Q: How does a nanobody grip a site where a helix runs into a loop and a strand, and where acidic and basic side chains are mixed with small hydrophobic patches? That is the problem posed by this bacterial YdhG-like domain-containing protein.

The target sequence is: MKEETIETYIQKFPENIQEILKRVREIILSCNTELEETIKYGIPTFILHGNLVHFAAYKKHLGFYPDPSGVEAFKDKLEGYTISKGGIQFLYTESIPYDLIAEITLFRVKENIEKAQKKSV

The starting nanobody is: QVQLVESGGGLVQPGGSLRLSCAASGFTVSTYNMGWFRQDPGKEREFVAALLGISGETAYADSVKGRFTISRDNAKNTLYLQMNNPKPEDTAVYYCARISYLSTKSGLAKVDYWGQGTQVTVSS

Structure prediction before any mutation:
């Protein structure tokens, strides 16, 4: 019936959360000129030679999903955040660490590009 | 409050070059996608160049590749467009822009904020 986009996904939330989600989307897209965006698993998903990162909005936190490699690579900088194997929670009541989101996304960009280059050899 | 102020436009002579500047305030240029667009009278604004804030990657319209260079000075929070070997068809009003969405594959761009524009005239 309807195709969900990242834009329509964001529109479902209160205005203050929409501002955060729009900024996260912009930061992720600013990490590489060839990123594609879509909805997978019901959440914003970014593609570069496969899944790159996802994010989702919850009642009290932003979930950021850079895959297990992204979480592991940045575990020292993630002290103080709630983390899982492949995801990180950022509370809306605290400053969203946009610089950290950018760093992790850049890492994943490099990882996916290198993986795609090895397959072509 | 976001502001983009262009400067450096004017008349450019054969064999010359021109550098446009865009002083930004109210945000940090290096964390946003920034670009230059241009407009002929009666036409839509057309994409000229973009600089991705995070990756530092650049993209150019085919008509300006190899002649124009987009860059930034983070200490001055300023975006530049270096216009070398300009042609009469480059005559236009040039706008600085903060880009909220750019897909070079689809050719789509959405702009949050525009500057007021600066006229560039290339004499023959």
């Amino acid at each position: 019936m309807k195709e969900e986009t990242i834009e329509t996904y964001i529109q479902k939330f209160p205005e203050n959360i929409q501002e955060i989600l729009k900024r996260v989307r912009e930061i992720i897209l600013s990490c590489n000129t060839e990123l594609e965006e879509t909805i997978k698993y019901g959440i914003p998903t970014f593609i570069l030679h496969g899944n790159l990162v996802h994010f989702a909005a919850y009642k009290k936190h932003l979930g950021f999903y850079p895959d297990p490699s992204g979480v592991e690579a940045f575990k020292d900088k993630l002290e103080g955040y709630t983390i899982s194997k492949g995801g990180i929670q950022f509370l809306y009541t605290e400053s969203i660490p946009y610089d950290l989101i950018a760093e992790i996304t850049l890492f994943r960009v490099k990882e996916n590009i290198e993986k795609a280059q090895k397959k072509s050899v | 409050q976001v502001q983009l102020v262009e400067s450096g436009g004017g008349l450019v002579q054969p064999g010359g070059s021109l550098r446009l500047s865009c002083a930004a305030s109210g945000f940090t240029v290096s964390t946003y996608n920034m670009g230059w667009f241009r407009q002929d009278p009666g036409k839509e604004r057309e994409f000229v160049a973009a600089l991705l804030g995070i990756s530092g990657e650049t993209a150019y319209a085919d008509s300006v590749k190899g002649r124009f260079t987009i860059s930034r000075d983070n200490a001055k929070n300023t975006l530049y467009l270096q216009m070398n070997n300009p042609k009469p068809e480059d005559t236009a009003v040039y706008y600085c822009a903060r880009i909220s969405y750019l897909s070079t594959k689809s050719g789509l761009a959405k702009v949050d904020y525009w500057g007021q524009g600066t006229q560039v005239t290339v004499s023959s």

A: It has to cover those patches while giving the polar groups it buries suitable partners. At the start, the binder's CDR1 meets target R23 and S30, CDR2 lies over the helix end and loop from S30 to T33, and CDR3 reaches toward target E34, E36 and E37. Numbering is sequential along each chain, rather than by an antibody scheme.

All structures and outcomes here are computed, with nothing measured in an assay. Each trial makes replacements in the binder and is compared with the reference, the best design up to that point.

Q: The first trial is Y101->E in CDR3, where the tyrosine rests against target L29 and E37. What happens?

A: The design ranks far worse, and the model cannot place it reliably on the target. Glutamate probably removes a useful aromatic surface while bringing negative charge near target E37. The starting design remains the reference.

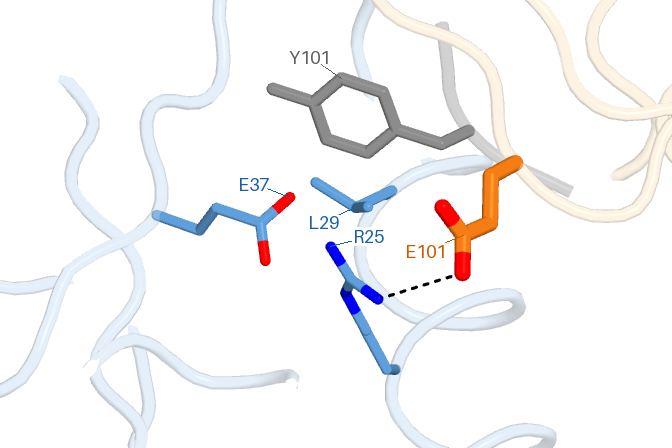
Y101->E is shown with the old side chain in gray, the new one in orange, and target R25, L29 and E37 in blue. Throughout, dashed lines are the polar contacts of just the one model drawn; the discussion ignores those that don't recur across predictions.

Q: What about L102->F in CDR3? This leucine has no consistent contact with the target.

A: Predicted affinity increases greatly, and this becomes the reference. F102 packs against target T33. Binder S103 gains a hydrogen bond to the backbone of target L35, and binder T104 gains a backbone-to-backbone one with T33, although binder K105 loses its salt bridge to target E36. The ring may seat CDR3 so that its neighbors can pair with the target backbone.

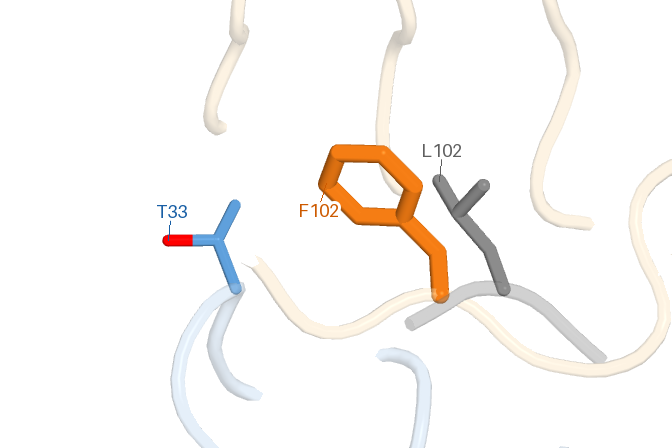
L102->F is shown beside target T33.

Q: In CDR2, I54 touches target S30, C31, A102 and L106, and its backbone hydrogen-bonds to that of S30. How does I54->W fare?

A: It ranks worse and is dropped. Tryptophan keeps the backbone bond and touches target I27, S30, D99 and A102, but leaves C31 and L106. Binder N33 also loses a hydrogen bond to target S30. The double ring may be too bulky to settle between these helices without disturbing its neighbors.

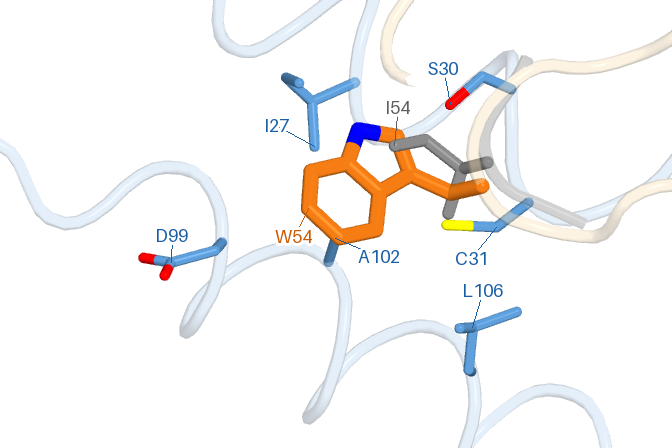
I54->W is shown with target I27, S30, C31, D99, A102 and L106.

Q: Suppose I54->Q, at that same patch, comes with N33->S in CDR1, where the asparagine touches and hydrogen-bonds to target S30?

A: The modelled interface deteriorates sharply, so neither is kept. The binder shifts: S33 now bonds to target D99, Q54 to target S95, and binder S55 loses its bond to the backbone of S30. Losing hydrophobic contact at position 54 could release CDR2, but either replacement may contribute.

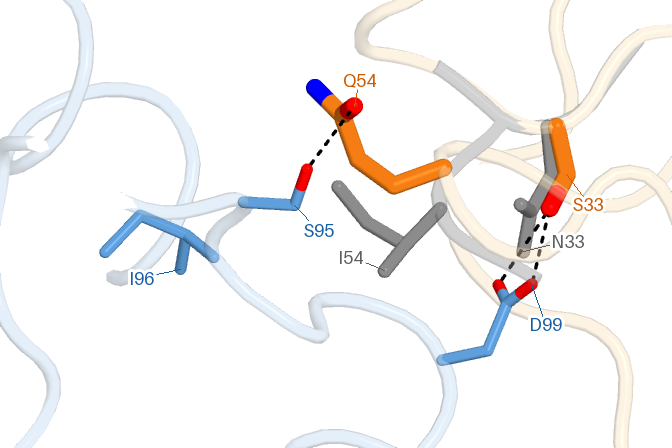
I54->Q and N33->S are shown near target S95, I96 and D99, with the old binder overlaid on the new pose.

Q: Binder K105 in CDR3 lies against target E34 and E36. What does K105->L do?

A: Predicted affinity decreases steeply, no dependable pose emerges, and lysine stays. Even without its earlier salt bridge, its positive charge probably suits these glutamates in a way that leucine cannot.

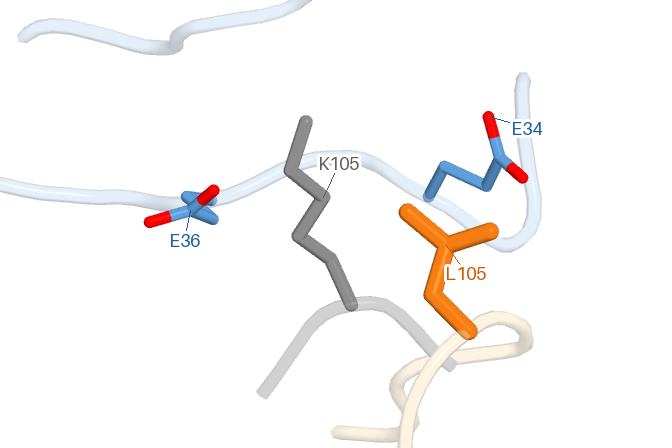
K105->L is overlaid on the earlier pose beside target E34 and E36.

Q: The next trial pairs L52->H in CDR2 with S103->M in CDR3. The leucine covers target S30, N32 and T33, while the serine bonds to the backbone of target L35.

A: The pair ranks far worse and is discarded, with its placement uncertain. Histidine changes the shape and polarity of one contact, and methionine has no hydroxyl to offer at the other. Their effects cannot be separated here.

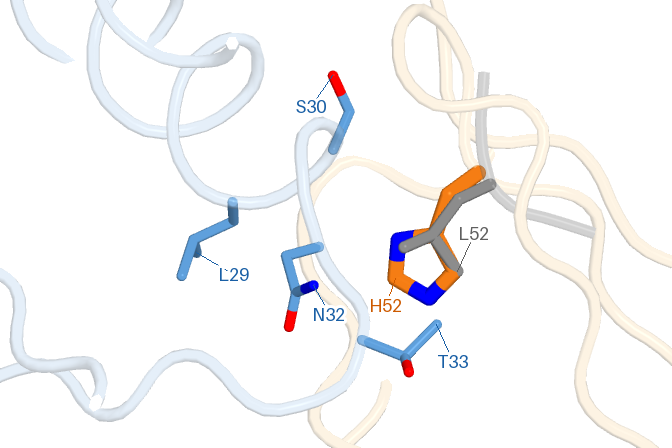
L52->H is shown with target L29, S30, N32 and T33.

Q: And L52->S alone, replacing the leucine that covers target S30, N32 and T33?

A: This ranks far worse too, without a convincing pose, so leucine is retained. Here the loss belongs to position 52. A nonpolar side chain of leucine's size and shape seems to fit where the target helix ends, and serine would leave that surface uncovered.

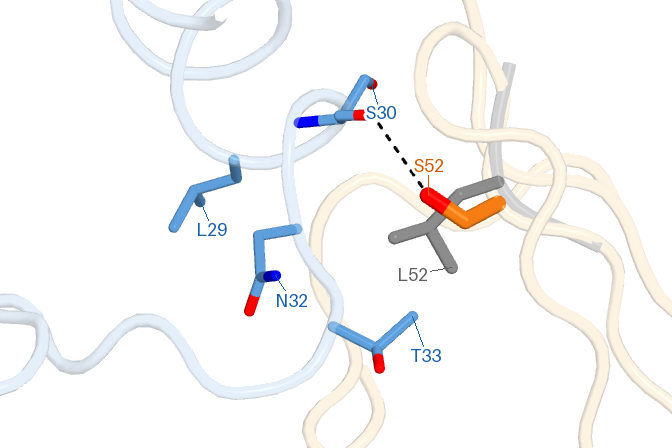
L52->S is shown beside target L29, S30, N32 and T33.

Q: Binder E57 in CDR2 touches target T33 and bonds to its backbone. What if E57->S accompanies S103->W, at the serine bonded to target L35?

A: A large decrease in predicted affinity rules out the pair, and the model finds no settled arrangement. Serine may be too short to reach T33, while tryptophan may crowd the backbone around L35. Either could be enough.

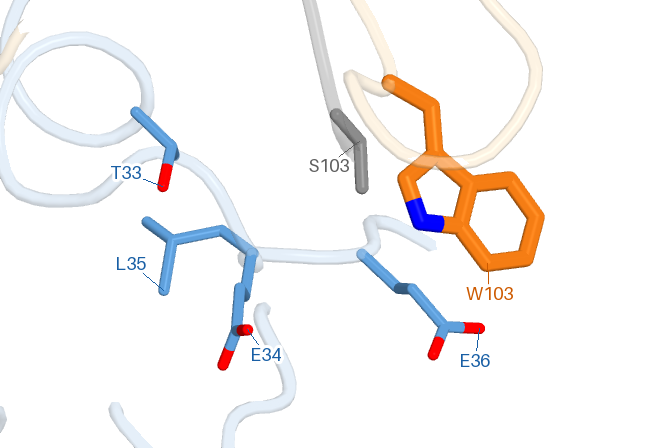
S103->W is overlaid on the earlier pose with target T33, E34, L35 and E36.

Q: Now take I54->F with S100->R. The isoleucine sits against target S30, C31, A102 and L106, and the CDR3 serine only grazes target L29.

A: The modelled interface improves, and both replacements enter the reference. F54 packs against target I27, S30 and A102, while R100 lies along target E26 and forms a salt bridge with it. Binder Y32 gains contact with E26, and binder Y101 moves from target E37 toward R25 and E26. Hydrogen bonds from binder T31 to target R23 and binder N33 to target S30 disappear.

Phenylalanine may fit where the larger tryptophan is awkward, and arginine complements an acidic residue on the helix. This trial cannot divide the credit between them.

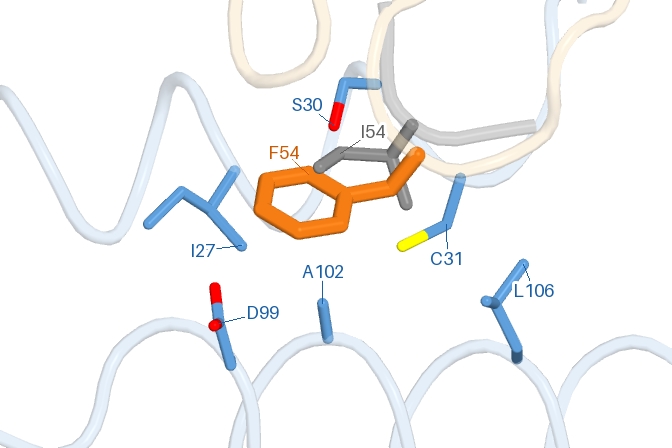
I54->F is shown with target I27, S30, C31, D99, A102 and L106.

Q: How about L52->F and S55->H, both in CDR2? L52 covers target S30, N32 and T33, and S55 touches target C31 and hydrogen-bonds to the backbone of S30.

A: The variant ranks far worse, has no reliable pose, and is set aside. Both side chains grow where the loop closely meets the target helix, so crowding is plausible, though neither is singled out.

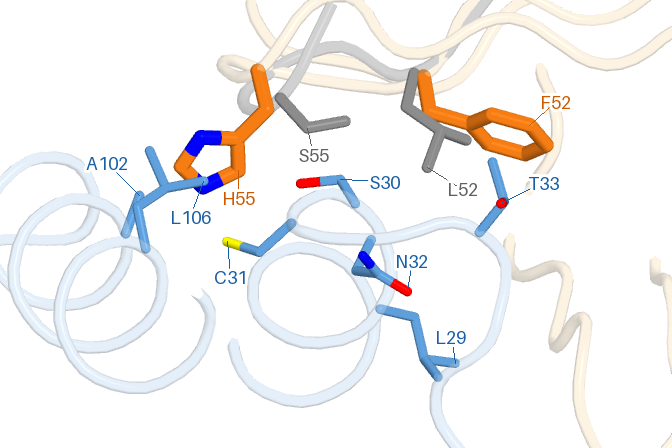
L52->F and S55->H are overlaid on the earlier pose around target L29 to T33, A102 and L106.

Q: Another CDR2 pair is S55->L and E57->Q. The serine bonds to target S30, while the glutamate touches target N32 and T33 and bonds to the backbone of T33.

A: Predicted affinity decreases markedly, leaving the reference unchanged and the variant's pose unresolved. Leucine removes a hydroxyl, and glutamine is generally a weaker hydrogen-bond acceptor than glutamate. Both could loosen the hold on the target backbone.

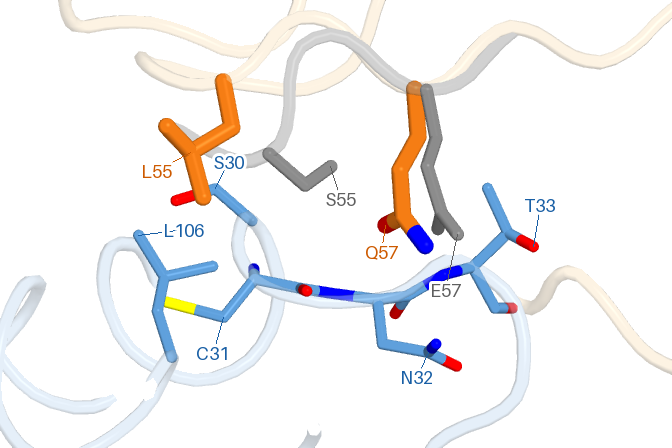
S55->L and E57->Q are overlaid on the earlier pose near target S30 to T33 and L106.

Q: T31 in CDR1 now only brushes target R23, while binder R100 has its salt bridge to target E26. What follows from T31->R with R100->G?

A: The design ranks far worse and is not kept. With no trustworthy pose, the explanation is tentative: glycine removes the salt bridge and loosens the loop, while the new arginine could repel target R23.

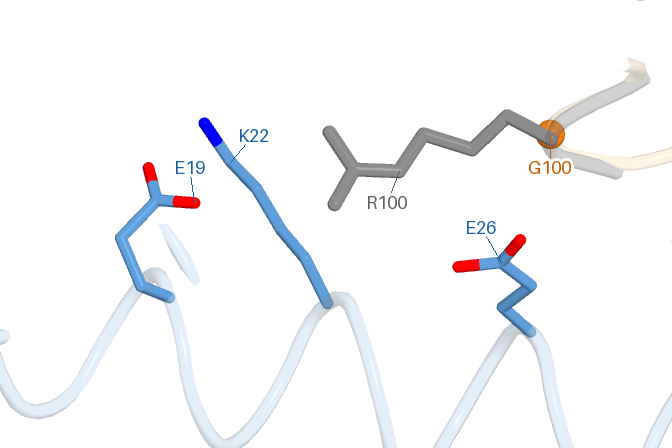
R100->G is overlaid on the earlier pose with target E19, K22 and E26.

Q: Consider T31->D, at that light contact with target R23, together with L108->Y in CDR3, where the leucine touches target E37.

A: The modelled interface deteriorates so much that no clear pose remains, and both are dropped. Aspartate might be expected to suit R23, and tyrosine may be too large beside E37, but the contacts do not explain the result.

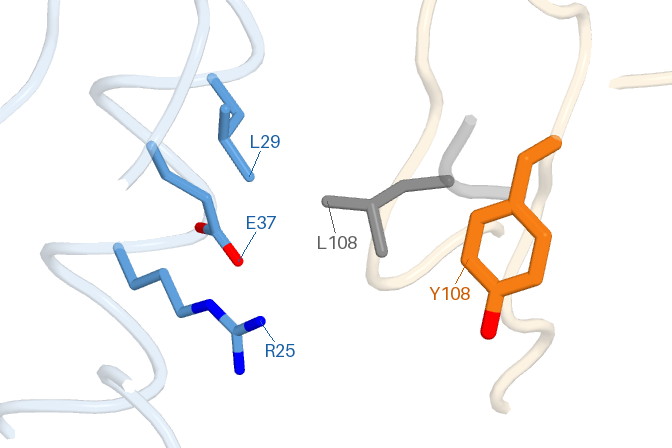
L108->Y is overlaid on the earlier pose near target R25, L29 and E37.

Q: Binder F54 covers target I27, S30 and A102, and binder S103 bonds to target L35. What do F54->S and S103->T do together?

A: They rank far worse, give no credible pose, and are rejected. Serine would expose the hydrophobic patch, and threonine's extra methyl might hinder the bond to L35 despite preserving a hydroxyl.

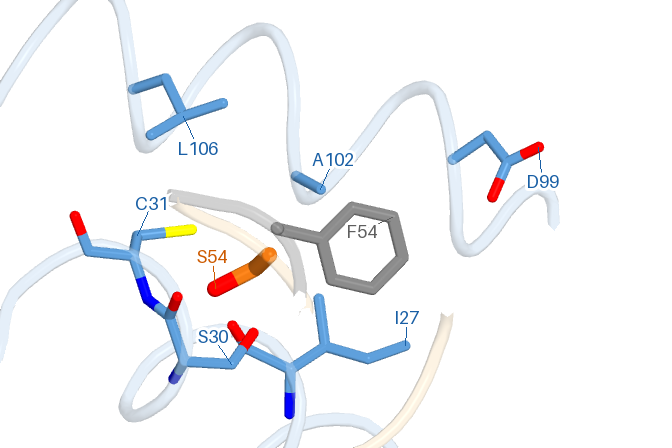
F54->S is overlaid on the earlier pose with target I27, S30, C31, D99, A102 and L106.

Q: What if T31->D, beside target R23, is combined with R100->W, at the arginine paired with target E26?

A: Predicted affinity again decreases greatly, with no secure placement, so the reference stands. Tryptophan offers bulk but cannot form a salt bridge. However, D31 also appears in another far worse variant and may share the blame.

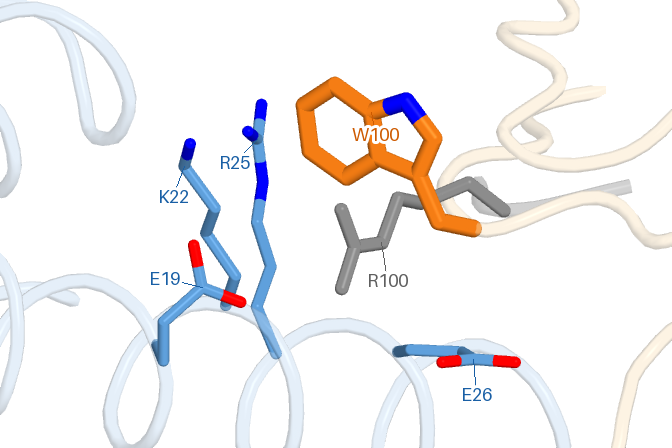
R100->W is shown with target E19, K22, R25 and E26.

Q: Next come F54->V and S103->N, replacing the ring over target I27, S30 and A102 and the serine bonded to target L35.

A: This combination ranks far worse and is left behind, its pose undetermined. Valine is hydrophobic but may be too small for the patch, and asparagine's longer reach may misplace the hydrogen bond. Neither explanation is tested alone.

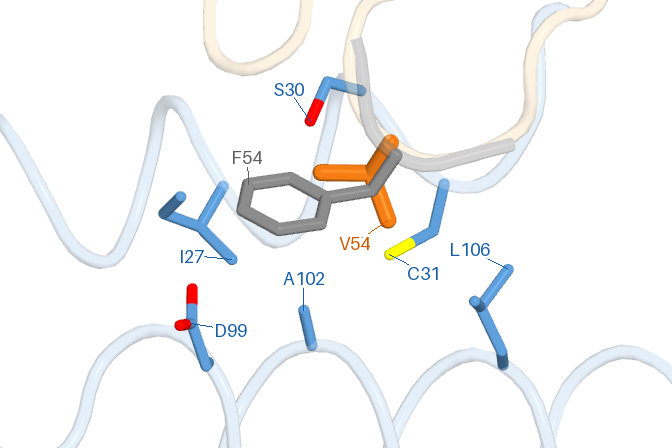
F54->V is shown with target I27, S30, C31, D99, A102 and L106.

Q: In CDR3, S106 bonds to the backbone of target E37, and K110 has no lasting target contact in the reference. How do S106->L and K110->R fare?

A: Predicted affinity increases, and the pair is carried forward. Binder L106 packs against target E36 and E37, while R110 forms a salt bridge with target E7, despite lying near the positive target R25. Leucine probably covers the nonpolar stems of the glutamates, and arginine may hold E7 more steadily than lysine. Either or both could supply the gain.

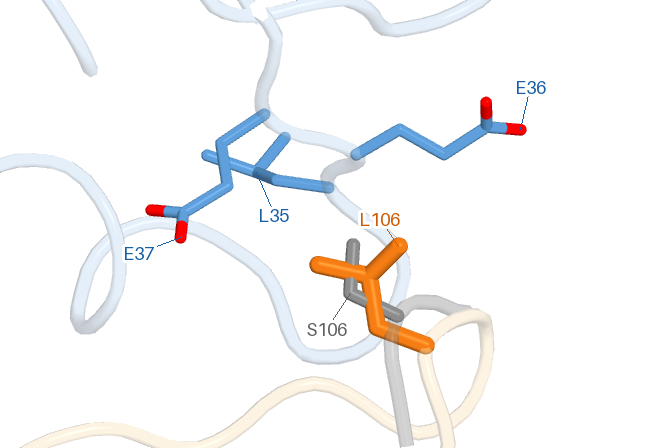
S106->L is shown beside target L35, E36 and E37.

Q: Binder R100 now rests against target K22 and E26 and keeps its salt bridge to E26. What does R100->L do?

A: The modelled interface deteriorates severely, so arginine stays. Leucine still touches E26, but the salt bridge and the contact with K22 are gone. Binder Y101 also loses contact with target E26, binder S103 its bond to target L35, and binder K105 its contact with target E34. Arginine's charge and reach appear to steady much of CDR3, which also fits the glycine and tryptophan variants.

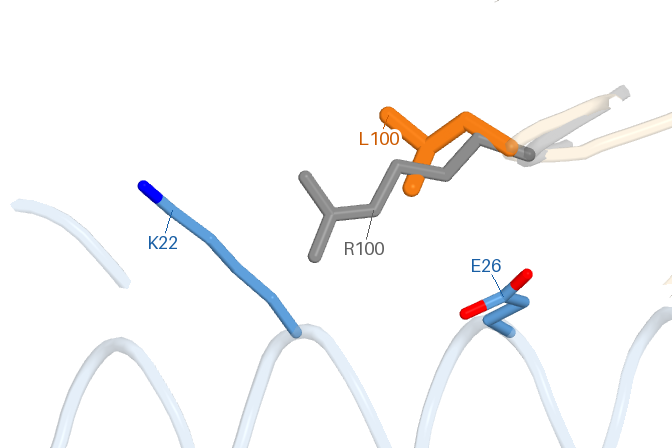
R100->L is shown with target K22 and E26.

Q: Which design is best overall?

A: The one carrying I54->F, S100->R, L102->F, S106->L and K110->R. It ranks far better than the start, and its interface is predicted with confidence.

Its sequence is: QVQLVESGGGLVQPGGSLRLSCAASGFTVSTYNMGWFRQDPGKEREFVAALLGFSGETAYADSVKGRFTISRDNAKNTLYLQMNNPKPEDTAVYYCARIRYFSTKLGLARVDYWGQGTQVTVSS

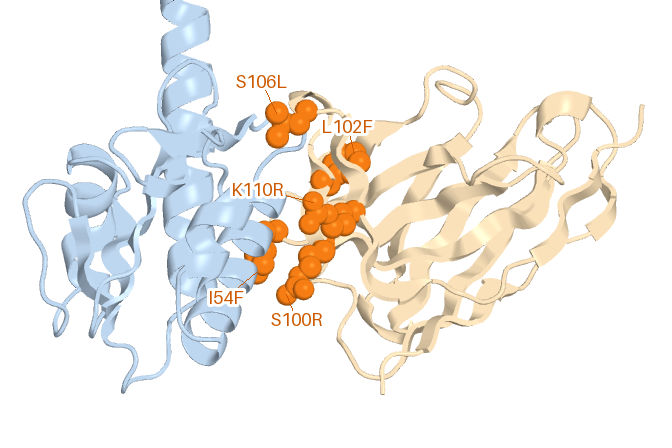
The final complex shows the target in pale blue, the binder in pale orange, and side chains that differ from the start as orange spheres.

Q: What does this target want from a binder?

A: The predictions favor hydrophobic side chains of well-matched size, supported by hydrogen bonds to the target backbone and positive charges facing its glutamates. The clearest evidence, from single replacements, is for binder L52 over target S30 to T33, aromatic F102 on target T33, Y101 beside target L29, R100 paired with target E26, and K105 next to target E34 and E36.

Combined replacements also support binder F54 over target I27 and A102, binder L106 along target E36 and E37, and binder R110 at target E7. Binder S55, E57, S103 and T104 bond to the target backbone from S30 to L35, so the predictions favor preserving these polar residues, although none is tested alone.

They disfavor shrinking binder position 52 to serine, enlarging 54 to tryptophan, putting an acid at 101, or exchanging the positive charge at 100 or 105 for leucine.